# Editing an antibody Fv against a Roadblock/LC7 domain protein

A glutamate on a target loop lay at the centre of the modelled binding site, with a methionine close by and helices on either side. The target was a Roadblock/LC7 domain-containing protein from Myxococcia, and the binder was an antibody Fv. All structures and effects described here are computed predictions, and none was measured in the laboratory.

Target sequence: MQIADVSASDRRNRRSDDLATALRFLLAAQRDRAGLTHLILADSEGMLIAWDGDAAECEELAAYAPFIARGEGYVLDSRRLAGVSVHTFKVRNDEELLLLLRGPGEADSLASTLLSSIEGVARILAR

Starting design: VH: QVQLLESGAELARPGASVKLSCKASGYTSTSRTRQWVRQRPGQGLEWIGAIYPYFGTIRYSQKFKGKATLTADTSSSTASMQLSSLASEDSAVYYCARFPPDRDYWGQGTSVTVSS VL: DIQMTQSPSSLSASLGGKVTITCKANQDISILLAWYQHKPGKGPRLLIYYLFKLGSGISSRFSGSGSGRDYSFSISNLEPEDAATYYCLQHSRSPRTFGGGTKLEIK

A model of the two together, with the target as the first chain:
């Protein structure tokens, strides 16, 4: 039980792995529960952080997400964006993240799923 | 106003290592991702890699795996790139950057010169 | 890695004219492409993102088009300050990759 033996770099690596695992489980559960085809967590520049859905499609959707969040999803490839909802939210230290979901459903149902997922992400990051 | 301040010029011998730094300042940042690009004399731009330290996400161009190592310290808003086993081909200007959707931010560039 | 083949590698044009530069990807990049201007001694400058969207403060003399694997960038009403090297950048897939660049001279 020697806490002093664990370096700051080791603690950050272990915490990062735990976060990645928890986020994957959350997104998988939310995608399954809501019947989504994709659920994606990305940073404000479109770097894919965690996802559930087809991997190649998730990477592309993450690249679109910053533009969709800014209201620019109407550009030439707009048919790829059918059924997509994006929400920007902040977590600790003013980190801004994007949650993107894609799937069938009414706007209120998708908004409920977005809010539930954002709350879950925030809870995981508060650990 | 976002500013990216890079560390000063480096002069190194072949086989050595150098560590370049890039500090973000000047306002609130909504993303801590930092990306690295280099330009060799008379050559085009080459993307090296990117790091998002909050989640430990790191991506490298295949060419730079083993050459570049990206790290970051979120408490100081500083990203770093270590270049190892330097050769004359590594002499270049190295930029750090951020690529928000409608605007980019670039550091001033760090010159690395490798000579015997 | 996605390869971006940019052409021509250099060109010369007259003030007030129009030039067009192309980039071809070796796979579909789904319009996730940007165009940059780079002058010696300065950092690159974003001109066009997301195929044809103007970067902040960028003149409408710059434009982009294309789809799939084939993309074009144009500058109309050429001005002396347009002399620079221009690059495309794809960001559809990691790693992001630049085209080889096009050096534009104004005669």
């Amino acid at each position: 039980m020697q806490i002093a033996d664990v370096s700051a770099s080791d603690r950050r690596n272990r915490r990062s792995d735990d976060l990645a695992t928890a986020l994957r489980f959350l997104l998988a559960a939310q995608r399954d529960r809501a019947g989504l085809t994709h659920l994606i967590l990305a940073d404000s520049e479109g770097m894919l952080i965690a996802w559930d859905g087809d991997a190649a499609e998730c990477e592309e959707l993450a690249a679109y997400a910053p533009f969709i969040a800014r209201g620019e999803g109407y550009v030439l490839d707009s048919r790829r964006l059918a059924g997509v909802s994006v929400h920007t939210f902040k977590v600790r230290n003013d980190e801004e993240l994007l949650l993107l979901l894609r799937g069938p459903g009414e706007a209120d149902s998708l908004a409920s799923t977005l809010l539930s997922s954002i709350e879950g992400v925030a809870r995981i990051l508060a650990r | 106003q976002v500013q990216l301040l890079e560390s000063g010029a480096e002069l190194a011998r072949p086989g050595a290592s150098v560590k370049l730094s890039c500090k973000a300042s000047g306002y609130t940042s909504t993303s801590r991702t930092r990306q690295w690009v280099r330009q060799r004399p008379g050559q085009g731009l080459e993307w090296i890699g990117a790091i998002y330290p909050y989640f430990g996400t790191i991506r490298y161009s295949q060419k730079f795996k083993g050459k570049a190592t990206l790290t970051a310290d979120t408490s100081s808003s500083t990203a770093s790139m270590q270049l190892s086993s330097l050769a004359s081909e590594d002499s270049a200007v190295y930029y750090c950057a951020r690529f928000p959707p409608d605007r980019d931010y670039w550091g001033q560039g760090t010159s690395v010169t490798v000579s015997s | 890695d996605i390869q971006m083949t940019q052409s021509p590698s250099s060109l010369s044009a007259s003030l007030g004219g129009k030039v067009t530069i192309t980039c071809k990807a070796n796979q579909d990049i789904s319009i996730l492409l940007a165009w940059y201007q780079h002058k010696p001694g300065k950092g690159p400058r974003l001109l066009i993102y997301y195929l044809f969207k103007l970067g902040s403060g960028i003149s409408s003399r710059f434009s982009g088009s294309g789809s799939g694997r084939d993309y074009s960038f144009s500058i109309s009403n050429l001005e002396p300050e347009d002399a620079a090297t221009y690059y495309c950048l794809q960001h559809s897939r990691s790693p992001r990759t630049f085209g080889g660049g096009t050096k534009l001279e104004i005669k």

Binder residues carry the prefix VH or VL, and unprefixed residues belong to the target. Numbering is sequential along each chain and follows no antibody scheme. Each variant was made from, and compared with, the best design so far.

## 1. VH T33K

VH T33, in CDR-H1, hydrogen-bonded to D43. Its replacement by lysine likely disfavored complex formation, and the starting design was kept. The lysine formed salt bridges with D43 and E45 and lay against M47. Although the charge suited this acidic loop, burying a long, charged side chain may have cost more than the pairing returned.

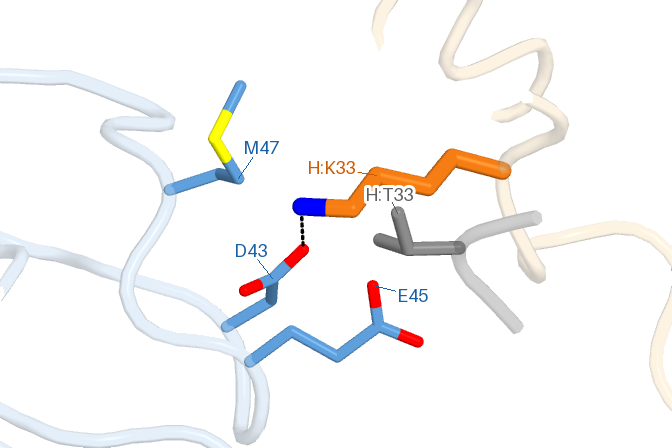
VH T33K beside D43, E45 and M47, with the old side chain in gray, the new one in orange and target residues in blue. In every panel, a dashed line is a polar contact in that particular model; some don't hold up in repeat predictions, and the text doesn't count them.

## 2. VL S94F

VL S94, in CDR-L3, made a backbone hydrogen bond to E59. With phenylalanine installed, the Fv was predicted to be a superior binder and became the best design so far. The backbone bond survived and the ring rested on M47, suggesting a benefit from added nonpolar contact.

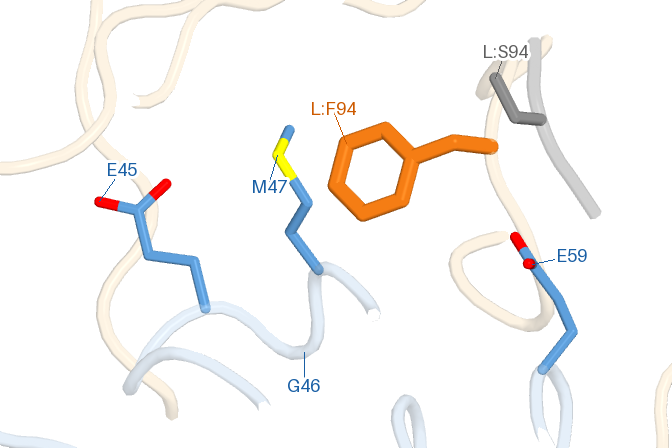
VL S94F with E45, M47 and E59.

## 3. VH P100V and VL D28T

VH P100, in CDR-H3, only grazed E45, and VL D28, in CDR-L1, had no lasting target contact. Introduced together, valine and threonine gave a severely compromised predicted affinity and were dropped. The valine still brushed E45 and the threonine brushed R80, while VH Q35 lost its hydrogen bond to E45. Removing the proline may have loosened CDR-H3, but neither edit was tested alone.

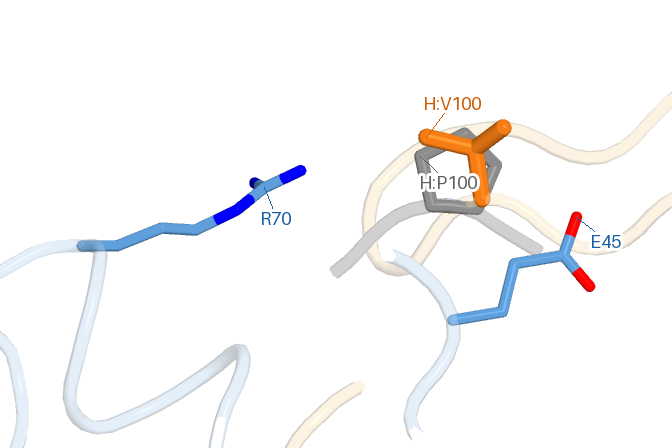
VH P100V with E45 and R70.

## 4. VH R32P

In the best design so far, VH R32 of CDR-H1 made only glancing contact with S44, D94, E95 and E96. The edit to proline likely left complex formation unaffected and was not retained. The proline had no persistent contact, so the arginine apparently contributed little at this stage.

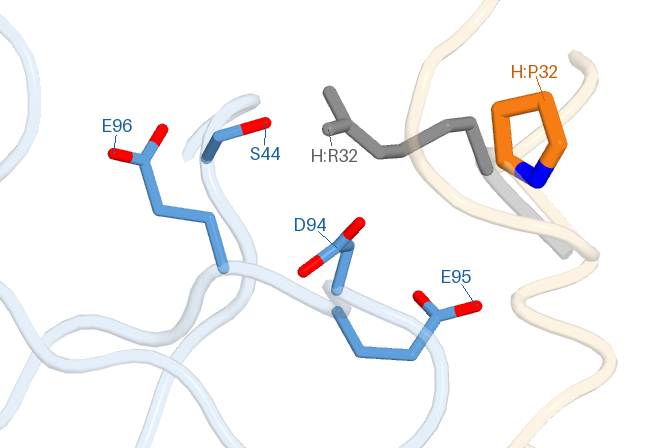
VH R32P near S44, D94, E95 and E96.

## 5. VH Q35R

VH Q35, in CDR-H1, hydrogen-bonded to E45. With arginine installed, the Fv was expected to be an inferior binder and was set aside. A salt bridge to E45 formed, but VH P101 and VL L32 lost contact with F67. E45 already had a charged partner in VH R98, and another arginine may have crowded the site.

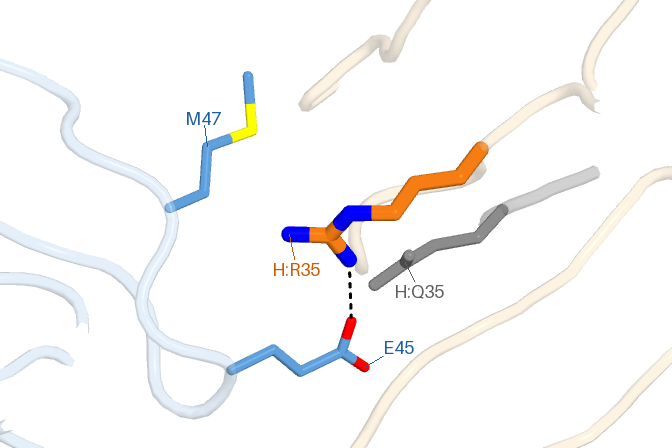
VH Q35R with E45 and M47.

## 6. VL S30W and VL I31R

In CDR-L1, VL S30 hydrogen-bonded to E60 and R80 and touched Y64, while VL I31 rested on L76. Introducing tryptophan and arginine conserved the predicted affinity, and neither was carried forward. The tryptophan lay against E60, Y64 and R80, and the arginine bonded to the V75 backbone. The new interactions may simply have offset those surrendered.

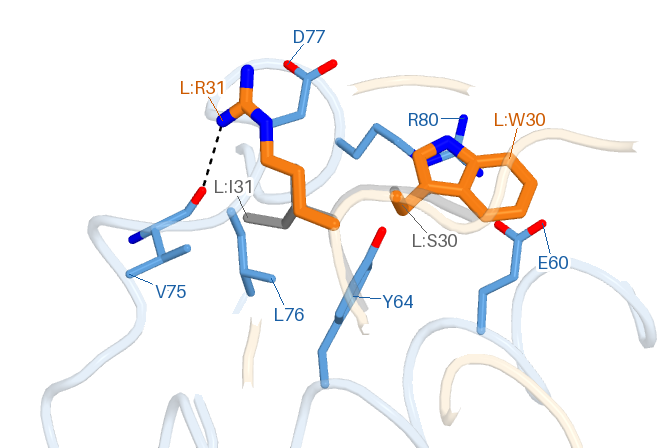
VL S30W and VL I31R with E60, Y64, V75, L76 and R80.

## 7. VH R59P

VH R59, in CDR-H2, hydrogen-bonded to the L48 backbone. Proline here likely disfavored complex formation and was discarded. It scarcely reached M47, and contacts from VH Y52 to D43 and VH F55 to L97 disappeared. Proline cannot donate a hydrogen bond, and it may also have strained the neighboring backbone.

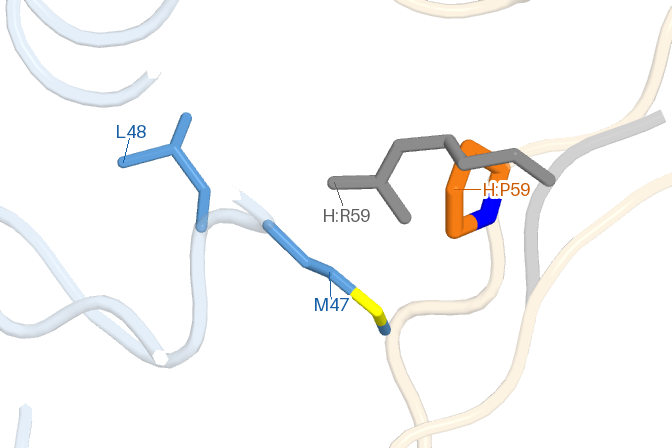
VH R59P with M47 and L48.

## 8. VH F55L

VH F55, in CDR-H2, sat against a hydrophobic patch formed by L23, I49, L97 and L125. With leucine installed, the model indicated a superior binder, which became the best design so far. The leucine contacted L19 and I49, while VH Y54 gained contact with L19 and a hydrogen bond to the L125 backbone. VH R32 also bonded to the D94 backbone. The smaller side chain probably let the loop settle more closely while keeping the patch covered.

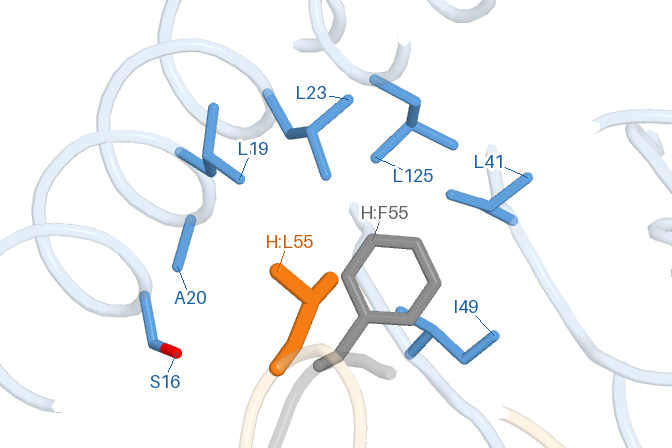
VH F55L among L19, L23, I49 and L125.

## 9. VH Y52P and VH D102I

VH Y52, in CDR-H2, lay against I49 and E95 and hydrogen-bonded to R92 and E95. VH D102, in CDR-H3, formed a salt bridge with R70. Introduced together, proline and isoleucine sharply reduced the predicted affinity and were not kept. The Fv shifted on the target, with the proline touching M47 and bonding to R12 through its backbone, and the isoleucine meeting F67 and R70. Both original side chains had made polar contacts, so either loss could have contributed.

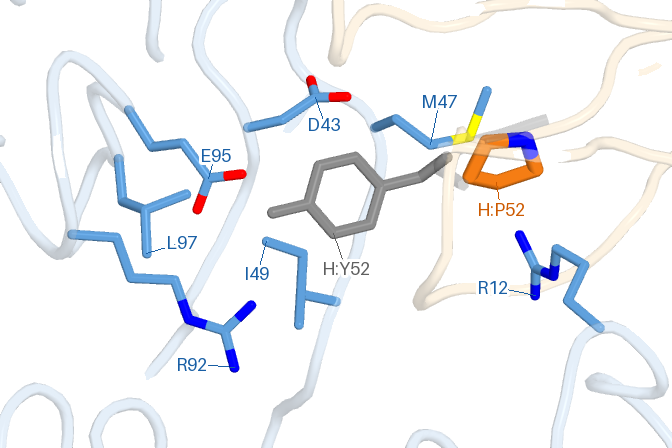
VH Y52P with R12, M47, I49, R92 and E95.

## 10. VH P100Y

VH P100 lightly touched S44 and E45. The edit to tyrosine likely disfavored complex formation and was dropped. The ring merely skimmed S44, and the salt bridge from VH D102 to R70 was lost. As with variant 3, this suggested that the proline served mainly to shape CDR-H3.

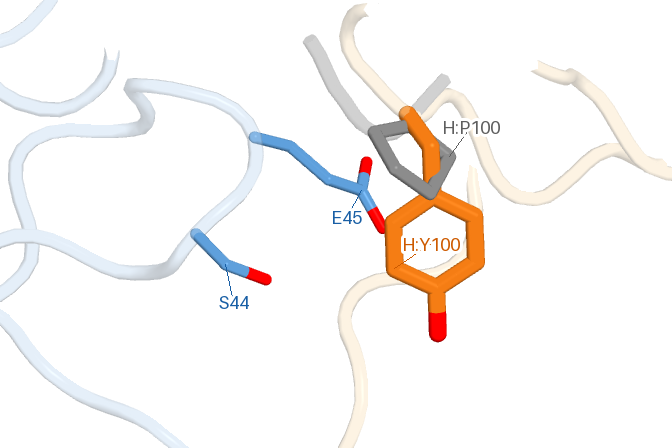
VH P100Y with S44 and E45.

## 11. VH Y52D and VH R98Y

VH Y52 engaged I49, R92 and E95, and VH R98, in CDR-H3, formed a salt bridge with E45. With aspartate and tyrosine installed, the Fv was predicted to be a far inferior binder and was abandoned. No reliable binding arrangement emerged. Placing an acid near D43 and E95 and depriving E45 of its countercharge were both plausible, but unseparated, causes.

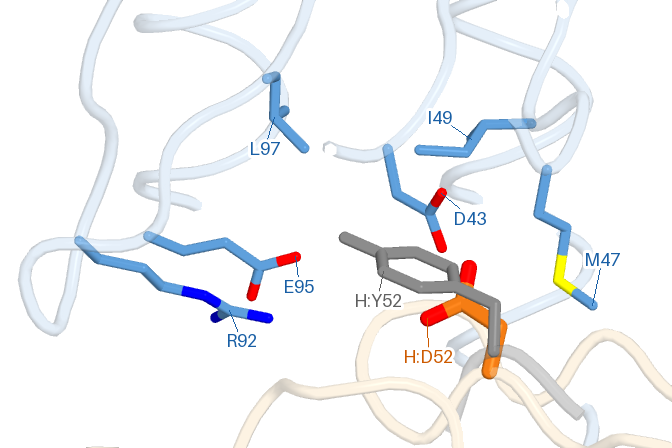
VH Y52D with D43, I49, R92 and E95.

## 12. VH F99M and VL F94L

VH F99, in CDR-H3, bonded to E45 through its backbone, and VL F94 rested on M47. Introducing methionine and leucine, respectively, improved the computed affinity, making this the best design so far. The methionine kept the backbone bond and the leucine lay against E59. VH W47 now contacted M47, VH L55 reached L125, and VH T57 bonded to the I49 backbone. Slimmer hydrophobic side chains may have allowed a closer fit, although neither edit could be credited separately.

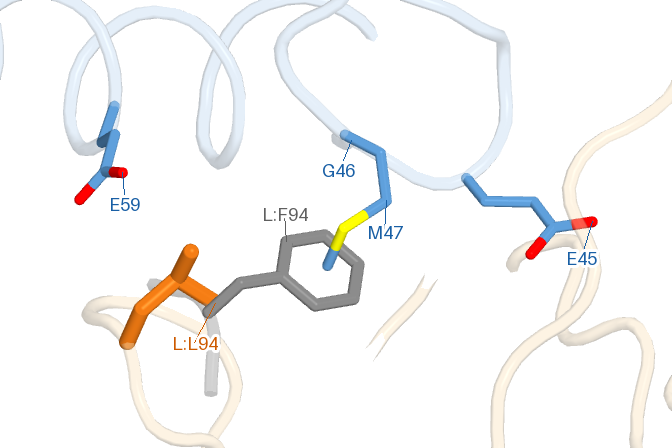
VL F94L with E45, M47 and E59.

## 13. VL Y50F

VL Y50, in CDR-L2, leaned on F67. Removing its hydroxyl likely disfavored complex formation, so the tyrosine was kept. The phenylalanine touched E72, V75 and L76 as well as F67, yet distant interactions from VH L55 to S16 and VH D73 to R12 were lost. The local contacts did not explain the result.

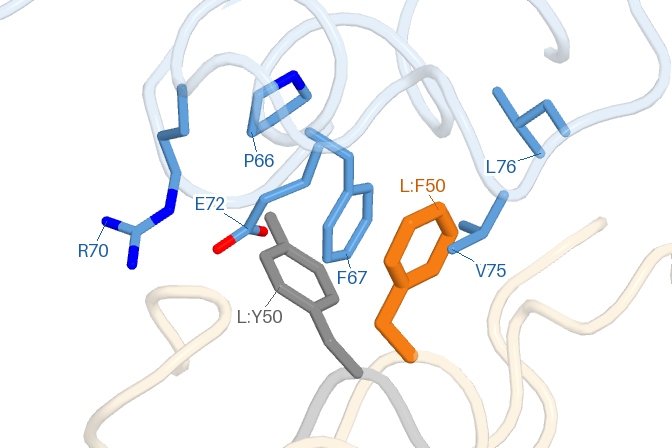
VL Y50F with F67, E72, V75 and L76.

## 14. VH Y52N

VH Y52 still contacted I49 and hydrogen-bonded to R92 and E95. With asparagine installed, the Fv was expected to be a much inferior binder and was discarded. The asparagine bonded to E95 but reached neither I49 nor R92, and the Fv shifted. This single edit implied that the tyrosine's bulk and reach helped anchor the complex, consistent with variants 9 and 11.

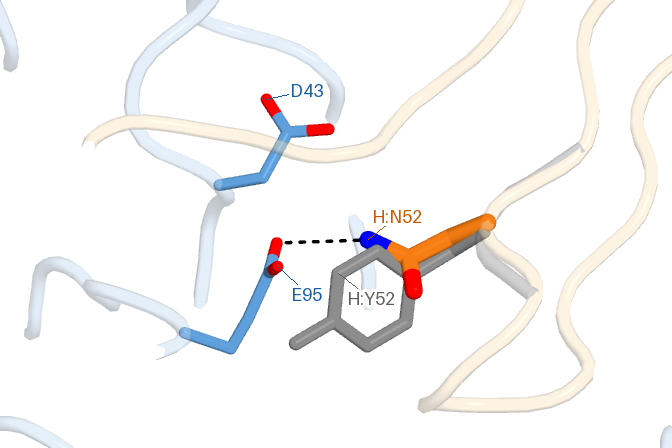
VH Y52N with D43 and E95, showing the old binder overlaid on the new pose.

## 15. VL S30D

VL S30 now touched only Y64. Introduced into the binder, aspartate left the predicted affinity essentially conserved and was not adopted. It retained the Y64 contact and added packing on L76, a hydrogen bond to the D77 backbone and a salt bridge with R80. These interactions may have been too exposed to water to yield a net gain.

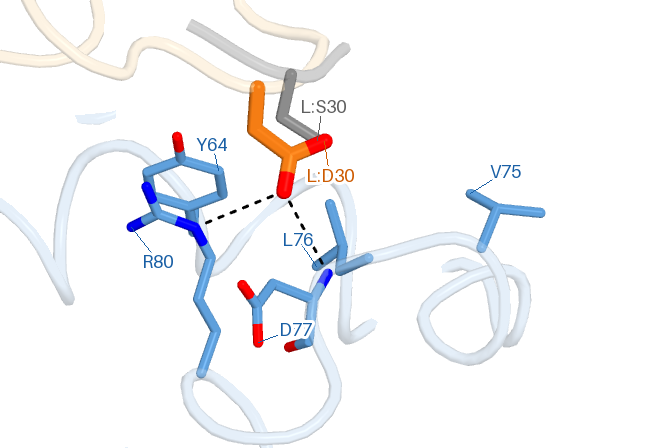
VL S30D with Y64, L76, D77 and R80.

## 16. VL L32F

VL L32, in CDR-L1, rested on A63 and Y64. Phenylalanine likely left complex formation unaffected and was not carried forward. The ring contacted Y64 and F67 while VL S30 lost Y64, apparently an even exchange along this helix.

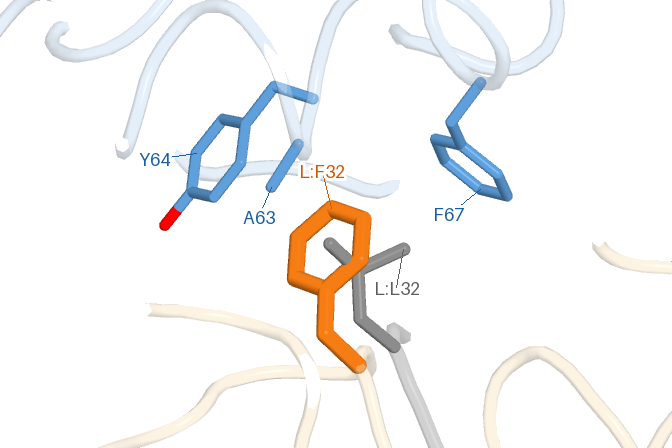
VL L32F with A63, Y64 and F67.

## The resulting design

Variant 12 was the best overall. It differed from the start by VH F55L, VH F99M and VL S94L, and was predicted to bind far better, through a confidently modelled interface.

Final design: VH: QVQLLESGAELARPGASVKLSCKASGYTSTSRTRQWVRQRPGQGLEWIGAIYPYLGTIRYSQKFKGKATLTADTSSSTASMQLSSLASEDSAVYYCARMPPDRDYWGQGTSVTVSS VL: DIQMTQSPSSLSASLGGKVTITCKANQDISILLAWYQHKPGKGPRLLIYYLFKLGSGISSRFSGSGSGRDYSFSISNLEPEDAATYYCLQHSRLPRTFGGGTKLEIK

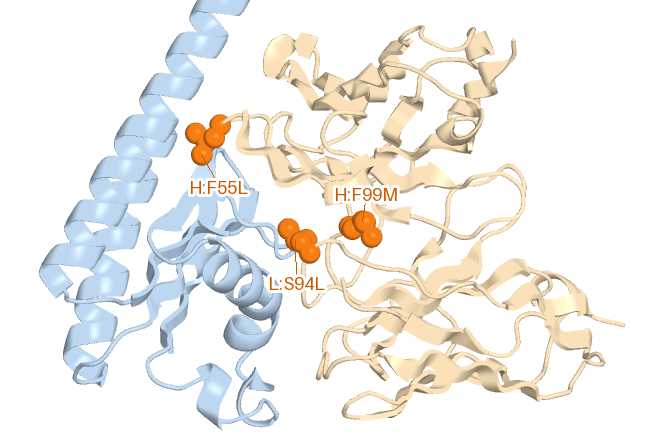
The final complex, with the target in pale blue, the binder in pale orange and side chains that differ from the start as orange spheres.

## What the target wants from a binder

At the acidic D43 and E45 loop, the predictions favored neutral hydrogen-bonding side chains at VH T33 and VH Q35, alongside the existing charge of VH R98. Adding positive charge at either neutral position was unfavorable despite new salt bridges.

CDR-H2 was best served by tyrosine at VH 52, spanning I49, R92 and E95, and by leucine rather than phenylalanine at VH 55, against L19, L23 and L125. A hydrophobic residue was favored at VL 94, near M47 and E59, with leucine performing best when paired with VH M99. The helix bearing Y64 and F67 accepted leucine or phenylalanine at VL 32 but preferred tyrosine at VL 50, while VL 30 tolerated varied chemistry.

The predictions argued against shrinking VH Y52, replacing VH P100 or putting proline at VH 59. Overall, they favored well-fitted hydrophobic side chains around an intact polar center over additional charge or bulk.